A phenylalanine on a helix of the target, a bacterial ester cyclase, lay against the tip of an antibody's third heavy-chain binding loop, CDR-H3. Around this hydrophobic contact, the antibody's variable fragment met a largely polar rim.

Target sequence: MTQLRDFATRYTAAWCSQDAANVQKFFAPSGSLMINGGTSSVGRSAITQAAQGFMTAFPDLKVYMDDLVETQGKILYHWTFEGTHSETGKRVRISGFESWRIGDDGLIAESLGNFDAADLERQIKGANS

Starting heavy and light chains: VH: QVQLVQSGAEVKKPGASVKVSCKASGYTFTHYPLNWMRQAPGQGLEWMGWITPLSGETTYADKFQGRVTFTLDTSISTAYMELSRLRSDDTAVYYCARDFADPFIPAASKWGQGTLVTVSS VL: DVVMTQSPLSLPVTLGQPASISCRSSQSLLQGNGASYLHWYLQKPGQSPQLLIYLGSYTFWGVPDRFSGSGSGTDFTLKISRVEAEDVGVYYCMQTLQDTQTFGQGTKLEIK

Folding the sequences together gives this model.
Amino acid sequence: MTQLRDFATRYTAAWCSQDAANVQKFFAPSGSLMINGGTSSVGRSAITQAAQGFMTAFPDLKVYMDDLVETQGKILYHWTFEGTHSETGKRVRISGFESWRIGDDGLIAESLGNFDAADLERQIKGANS
Amino acid sequence: QVQLVQSGAEVKKPGASVKVSCKASGYTFTHYPLNWMRQAPGQGLEWMGWITPLSGETTYADKFQGRVTFTLDTSISTAYMELSRLRSDDTAVYYCARDFADPFIPAASKWGQGTLVTVSS
Amino acid sequence: DVVMTQSPLSLPVTLGQPASISCRSSQSLLQGNGASYLHWYLQKPGQSPQLLIYLGSYTFWGVPDRFSGSGSGTDFTLKISRVEAEDVGVYYCMQTLQDTQTFGQGTKLEIK
């Protein structure tokens, strides 16, 4: 859908913006972000803090929208991100998805993120070079 | 390079307060959580709490709740830990420590040099 | 508060031999993401602590490959495959899952 694709495009741009406050605007005021089944970030302040963690680790973070799939009342937002780790200097590239529940206000009420965290940590450490 | 430089050693009497400073350099101060730990002479490490400079949100370990306050002066990239109503068992080396840059891990990786606070009558 | 229990508390080791330190948590440190929020630190004599292992098993950058961590949930192990003189110091496990984060008592490693 054009509206949904426009939303996802702007969400992708927010993650590339180097300003974590731009990400929280896509969530409902009580919205949540949970990554890989970990601790849920609930509310816009907590979501901003979670986004800042990624941007601090990867100051040149780039996110690409790979696909957007609507199924059974949920939106699957497939992404790839890449960046240079701020402390190790290693390049990373990892793909994953978020499962969105969109509320009546048109904002993310719940996002469930999934990616291979072990692979990300391996890439942050890097191969010997 | 990332550095955390703490204020010098202090000698205090029981009942007084102490305020330890931690000056950060080599990174964007507001982007990293900062922890405070302590270590009594000959003893193990003890976590006192942390502060998120981005939001100013603090968490204090239960043992210190009501006696410790973490504050910031972001204009000079400096954090402060104030411990009140000092007792002799508060004699310790106090550390500030910055978390590792990882989106999931609250794990301190860069530590200040430590500040000895001695409480004696 | 989560109680972290290390064993042994004193560990004399012959240079070049392996060493193993155990850490047990009073509560599971395993999150739904499959990670255990358990970290290992070394404090060398007269120095500030340094991070060795995070999330149970990931070696922090710059840490020699002879250090490894394993375990999940409540039981964790730090291993040194061949102890070197520079490995002397006190090893701490630490949990960061709960609001109040806690250290183990420490294990003093010495060359005998």

That phenylalanine was target Phe54, with numbering sequential along each chain rather than by an antibody scheme. All structures and outcomes were computed, not measured, with each effect judged by comparing predicted interfaces. Each variant was built on the baseline, the best design up to that point.

## Variant 1: heavy P103M

Heavy Pro103, at the CDR-H3 tip, rested against target Gly53 and Phe54. With P103M, predicted binding was far weaker. The variant could not be placed reliably, so its contacts were unknown. A long, flexible methionine may have fitted poorly where the compact ring had been.

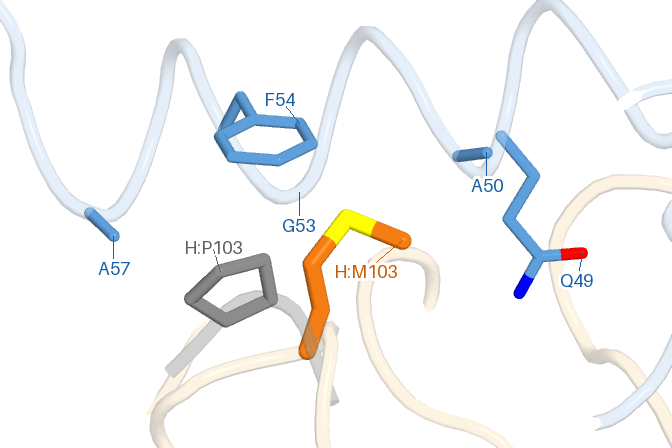
Heavy P103M, with the old side chain in gray, the new one in orange, and target residues including Gly53 and Phe54 in blue. Here and below, any dashes link polar atoms that lie close in one sampled model; the text goes by what most predictions agree on, which may be fewer bonds.

## Variant 2: heavy T52G

T52G removed a CDR-H2 side chain that only grazed target Gln49. Computed binding went down sharply, and no dependable binding arrangement emerged. So faint a contact hardly explained the loss; perhaps the threonine supported the loop's shape, which glycine would loosen.

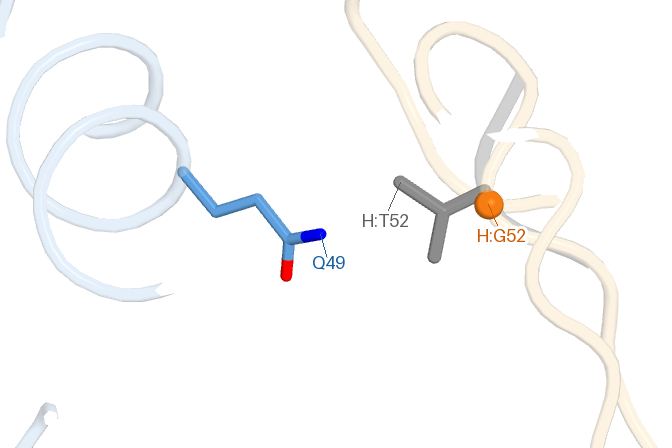
Heavy T52G near target Gln49, laid onto the earlier design's pose.

## Variant 3: heavy P103W

P103W put tryptophan in place of the proline lying on target Gly53 and Phe54. This variant was predicted to bind far worse, and its position on the target was uncertain. A helix glycine lets a partner approach closely, which may have left no room for an indole.

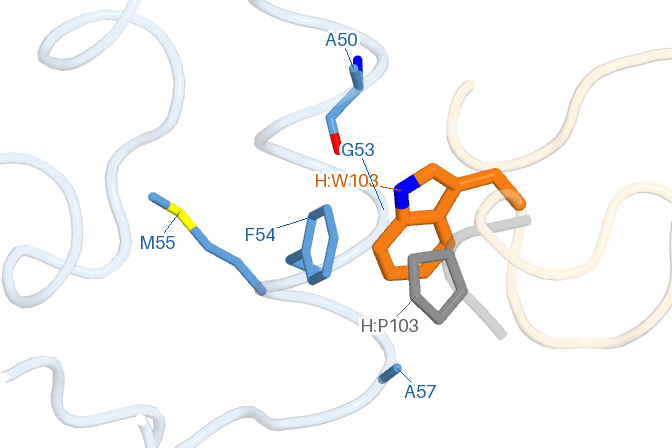
Heavy P103W with target Gly53, Phe54 and Met55.

## Variant 4: heavy F100I

Heavy Phe100 in CDR-H3 made only marginal contact with target Glu87. The mutation F100I was computed to be highly unfavorable, leaving no trustworthy complex to inspect. The aromatic ring possibly braced the loop from within, in a way that branched isoleucine could not.

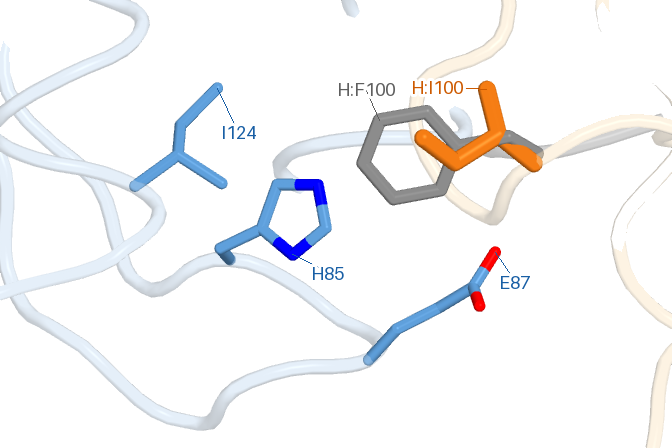
Heavy F100I on the earlier design's pose, with target His85, Glu87 and Ile124.

## Variant 5: heavy P103L

Leucine replaced the proline next to target Gly53 and Phe54 in P103L. Computed binding dropped steeply, and the new contacts could not be assigned. Hydrophobicity alone was apparently insufficient. Proline also restricts its own backbone, and that stiffness may have shaped the tip.

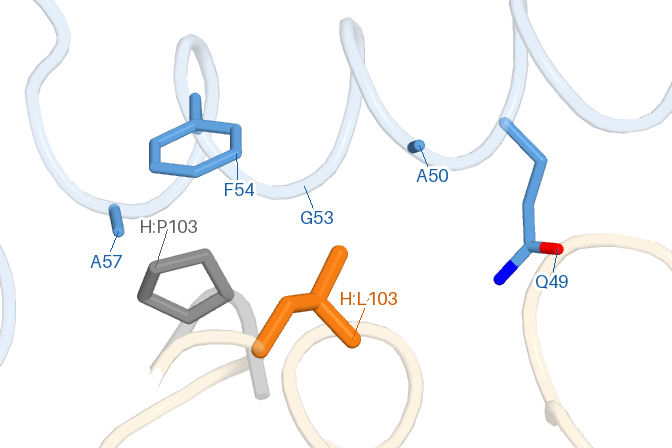
Heavy P103L beside target Gly53, Phe54 and Ala57.

## Variant 6: heavy S109M

S109M lengthened a serine near the end of CDR-H3 that just brushed target Glu87. Predicted binding was much weaker, with no well-defined placement. The old contact offered little explanation, though methionine might have crowded the base of the loop.

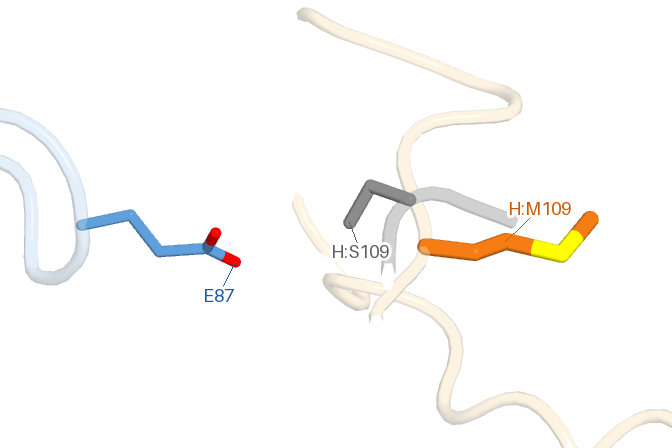
Heavy S109M near target Glu87, superimposed on the earlier design's pose.

## Variant 7: heavy P103Y

P103Y exchanged the proline touching target Gly53 and Phe54 for tyrosine. It was predicted to bind far worse, and its docking remained unresolved, so the starting design was still the baseline. All four replacements added bulk and removed proline's backbone constraint, and either effect could have been responsible.

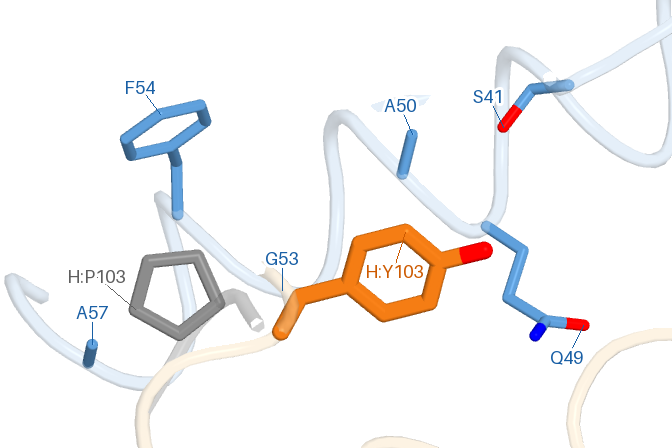
Heavy P103Y with target residues including Gln49, Gly53 and Phe54.

## Variant 8: heavy D102N

Heavy Asp102 in CDR-H3 sat close to target Glu121, both negatively charged. D102N was computed to be favorable and became the baseline. The asparagine formed a hydrogen bond with Glu121. An amide is about the size of a carboxylate but is neutral and can donate hydrogen bonds, so it probably turned repulsion into attraction with little disturbance.

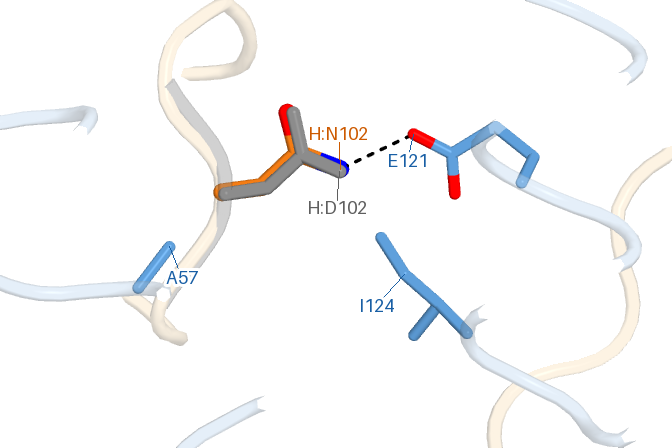
Heavy D102N with target Ala57, Glu121 and Ile124.

## Variant 9: heavy N102H

N102H substituted histidine for the asparagine hydrogen-bonded to target Glu121. Computed binding went up greatly, and this variant became the baseline. Histidine kept the hydrogen bond and also lay against the glutamate.

Elsewhere, heavy Pro103 gained contact with target Ala57 and light Trp61 gained a hydrogen bond to target Glu87, while light Asn33 lost a backbone hydrogen bond to target Gly37. The ring likely helped by combining a donor with a flat packing surface, perhaps settling its neighbors too.

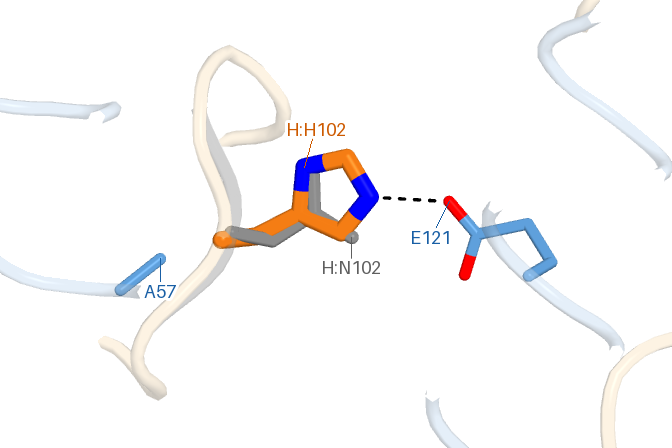
Heavy N102H beside target Ala57 and Glu121.

## Variant 10: heavy A101H

Heavy Ala101 in CDR-H3 nestled against target Ala57 and Glu87, its backbone hydrogen-bonding to target His85 and Glu87. After A101H, predicted binding was far weaker.

The histidine retained the His85 bond, touched target Ser86 and Glu87, and hydrogen-bonded to Ser86 and the Glu87 backbone. However, both it and heavy Pro103 were now out of contact with Ala57. Heavy Ser55 also lost its bond to target Gln49, and light Asn33 its contact with target Gly38. The larger ring seemingly made local bonds at the expense of the overall fit.

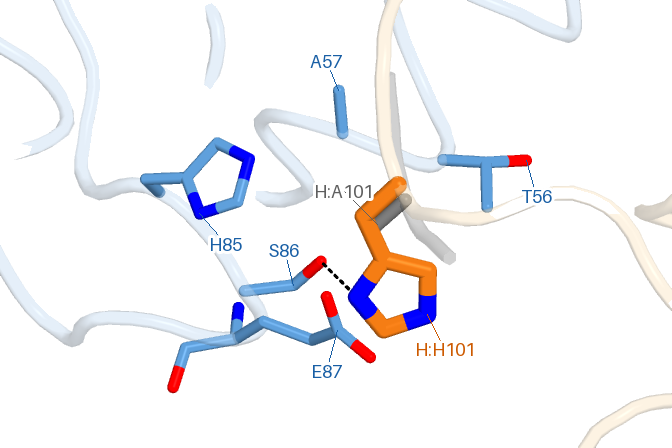
Heavy A101H among target Ala57, His85, Ser86 and Glu87.

## Variant 11: light T59Q

Light Thr59 in CDR-L2 hydrogen-bonded through its backbone to target Lys125. T59Q left computed binding essentially unchanged and was not kept. Glutamine also bonded to the lysine, so one polar link probably just replaced another.

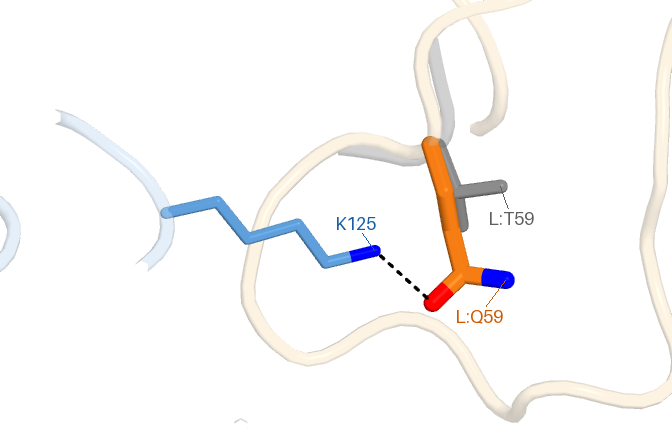
Light T59Q with target Lys125.

## Variant 12: heavy S55V

S55V removed a CDR-H2 hydroxyl that hydrogen-bonded to target Gln49. The variant was predicted to bind about as well as the baseline, which stayed in place. Valine only skimmed target Ser45 and Gln49, and heavy Leu54 lost contact with Gln49. The bond may have been worth little because water can satisfy such groups equally well.

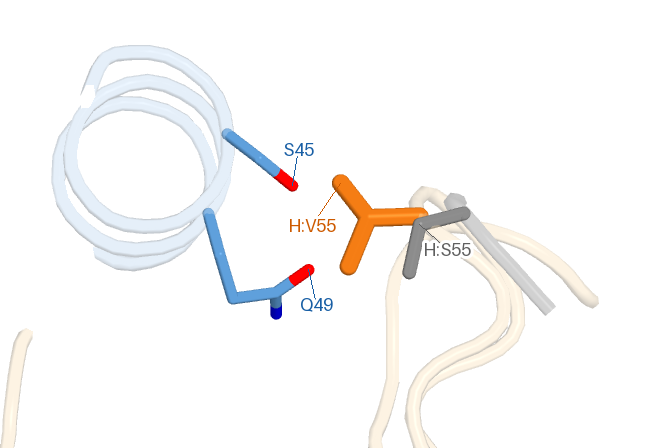
Heavy S55V near target Ser45 and Gln49.

## Variant 13: heavy S55T

S55T added a methyl group to the same serine, the hydrogen-bond partner of target Gln49. The mutation was computed to be roughly neutral and was not carried forward. Threonine leaned on Gln49 without the bond, and heavy Phe104 lost contact with target Phe54. As with valine, the serine's bond appeared dispensable.

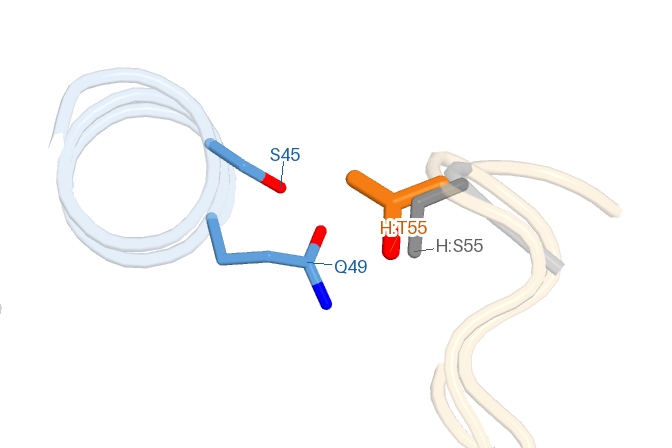
Heavy S55T near target Ser45 and Gln49.

## Variant 14: light G32K

G32K gave a long, charged side chain to a CDR-L1 glycine that scarcely reached target Asn36 and Gly37. Predicted binding held about steady, and the baseline was retained. Lysine rested on Gly37, while light Asn33 lost contact with target Gly38, possibly an even trade.

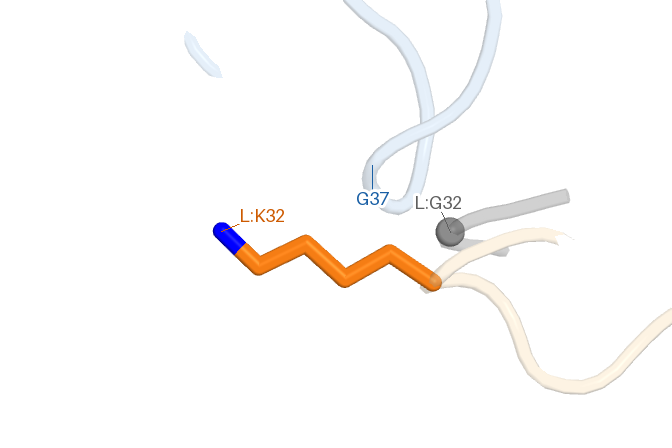
Light G32K beside target Gly37.

## Variant 15: light W61E

Light Trp61 in CDR-L2 spread across target His85, Glu87, Thr88 and Ile124 and hydrogen-bonded to Glu87. With W61E, computed binding went down. Glutamate made only a glancing contact with Thr88, and heavy Pro103 parted from target Ala57. Losing the broad indole surface was the likely cost, perhaps compounded by negative charge near Glu87.

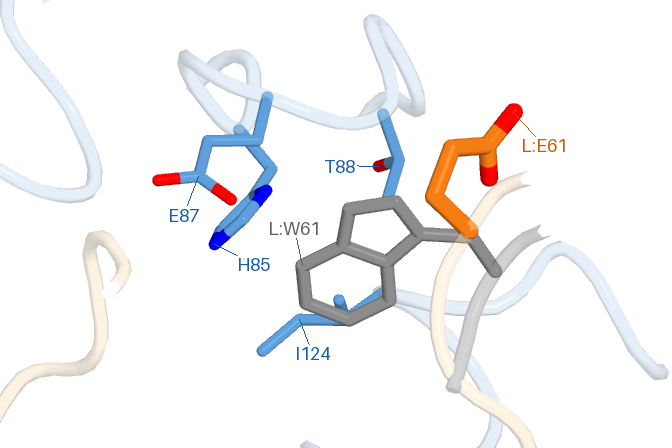
Light W61E with target His85, Glu87, Thr88 and Ile124.

## Variant 16: heavy H102R

H102R placed arginine where histidine had touched and hydrogen-bonded to target Glu121. It was computed to be unfavorable, so histidine stayed. Arginine lay along Glu121 and formed a salt bridge with it, but the surrounding interface shifted.

Heavy Pro103 traded target Ala57 for Gly53, and heavy Phe104 traded target Phe115 for Ala50. Light Trp61 lost its bond to target Glu87, while light Asn33 regained its backbone bond to target Gly37. Accommodating the longer side chain may have cost more than the charge pair returned.

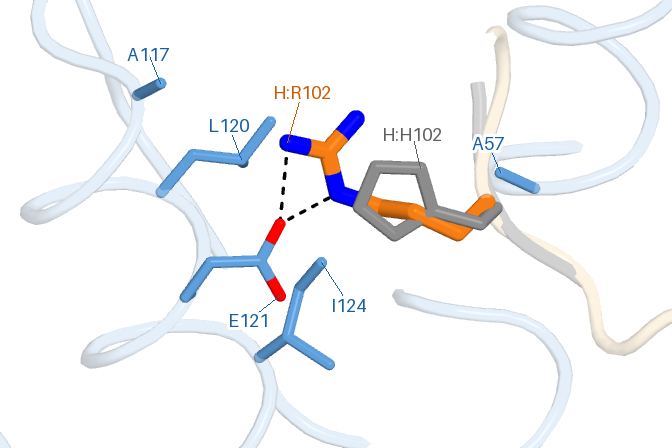
Heavy H102R with target Ala57, Leu120, Glu121 and Ile124.

## The resulting design

The best design was variant 9, which differed from the start only by heavy D102H and was predicted to bind far better, with a confidently modelled interface.

Final sequences: VH: QVQLVQSGAEVKKPGASVKVSCKASGYTFTHYPLNWMRQAPGQGLEWMGWITPLSGETTYADKFQGRVTFTLDTSISTAYMELSRLRSDDTAVYYCARDFAHPFIPAASKWGQGTLVTVSS VL: DVVMTQSPLSLPVTLGQPASISCRSSQSLLQGNGASYLHWYLQKPGQSPQLLIYLGSYTFWGVPDRFSGSGSGTDFTLKISRVEAEDVGVYYCMQTLQDTQTFGQGTKLEIK

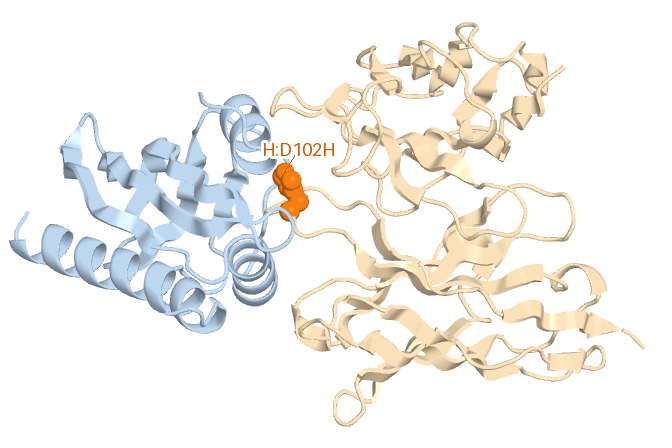
The whole final complex, with the target in pale blue, the binder in pale orange and the heavy D102H side chain as orange spheres.

The predictions favored an interface centered on CDR-H3. Opposite target Glu121, heavy position 102 did best with a hydrogen-bonding ring: histidine surpassed asparagine and arginine, and asparagine surpassed aspartate. Its neighbors were best left compact, with heavy Ala101 near target Ala57 and heavy Pro103 against target Phe54. At light position 61, broad, aromatic tryptophan was preferred to glutamate. Heavy Phe104 covered target Ile35, Phe54 and Phe115, and heavy Arg98 paired with target Glu87, though neither was varied.

Heavy position 55 and light positions 32 and 59 tolerated the mutations tried without predicted gain. The predictions argued against acidic side chains facing target Glu121 or Glu87, against bulk at heavy positions 101 and 103, and against treating heavy Thr52, Phe100 and Ser109 as free to change merely because they made so little contact with the target.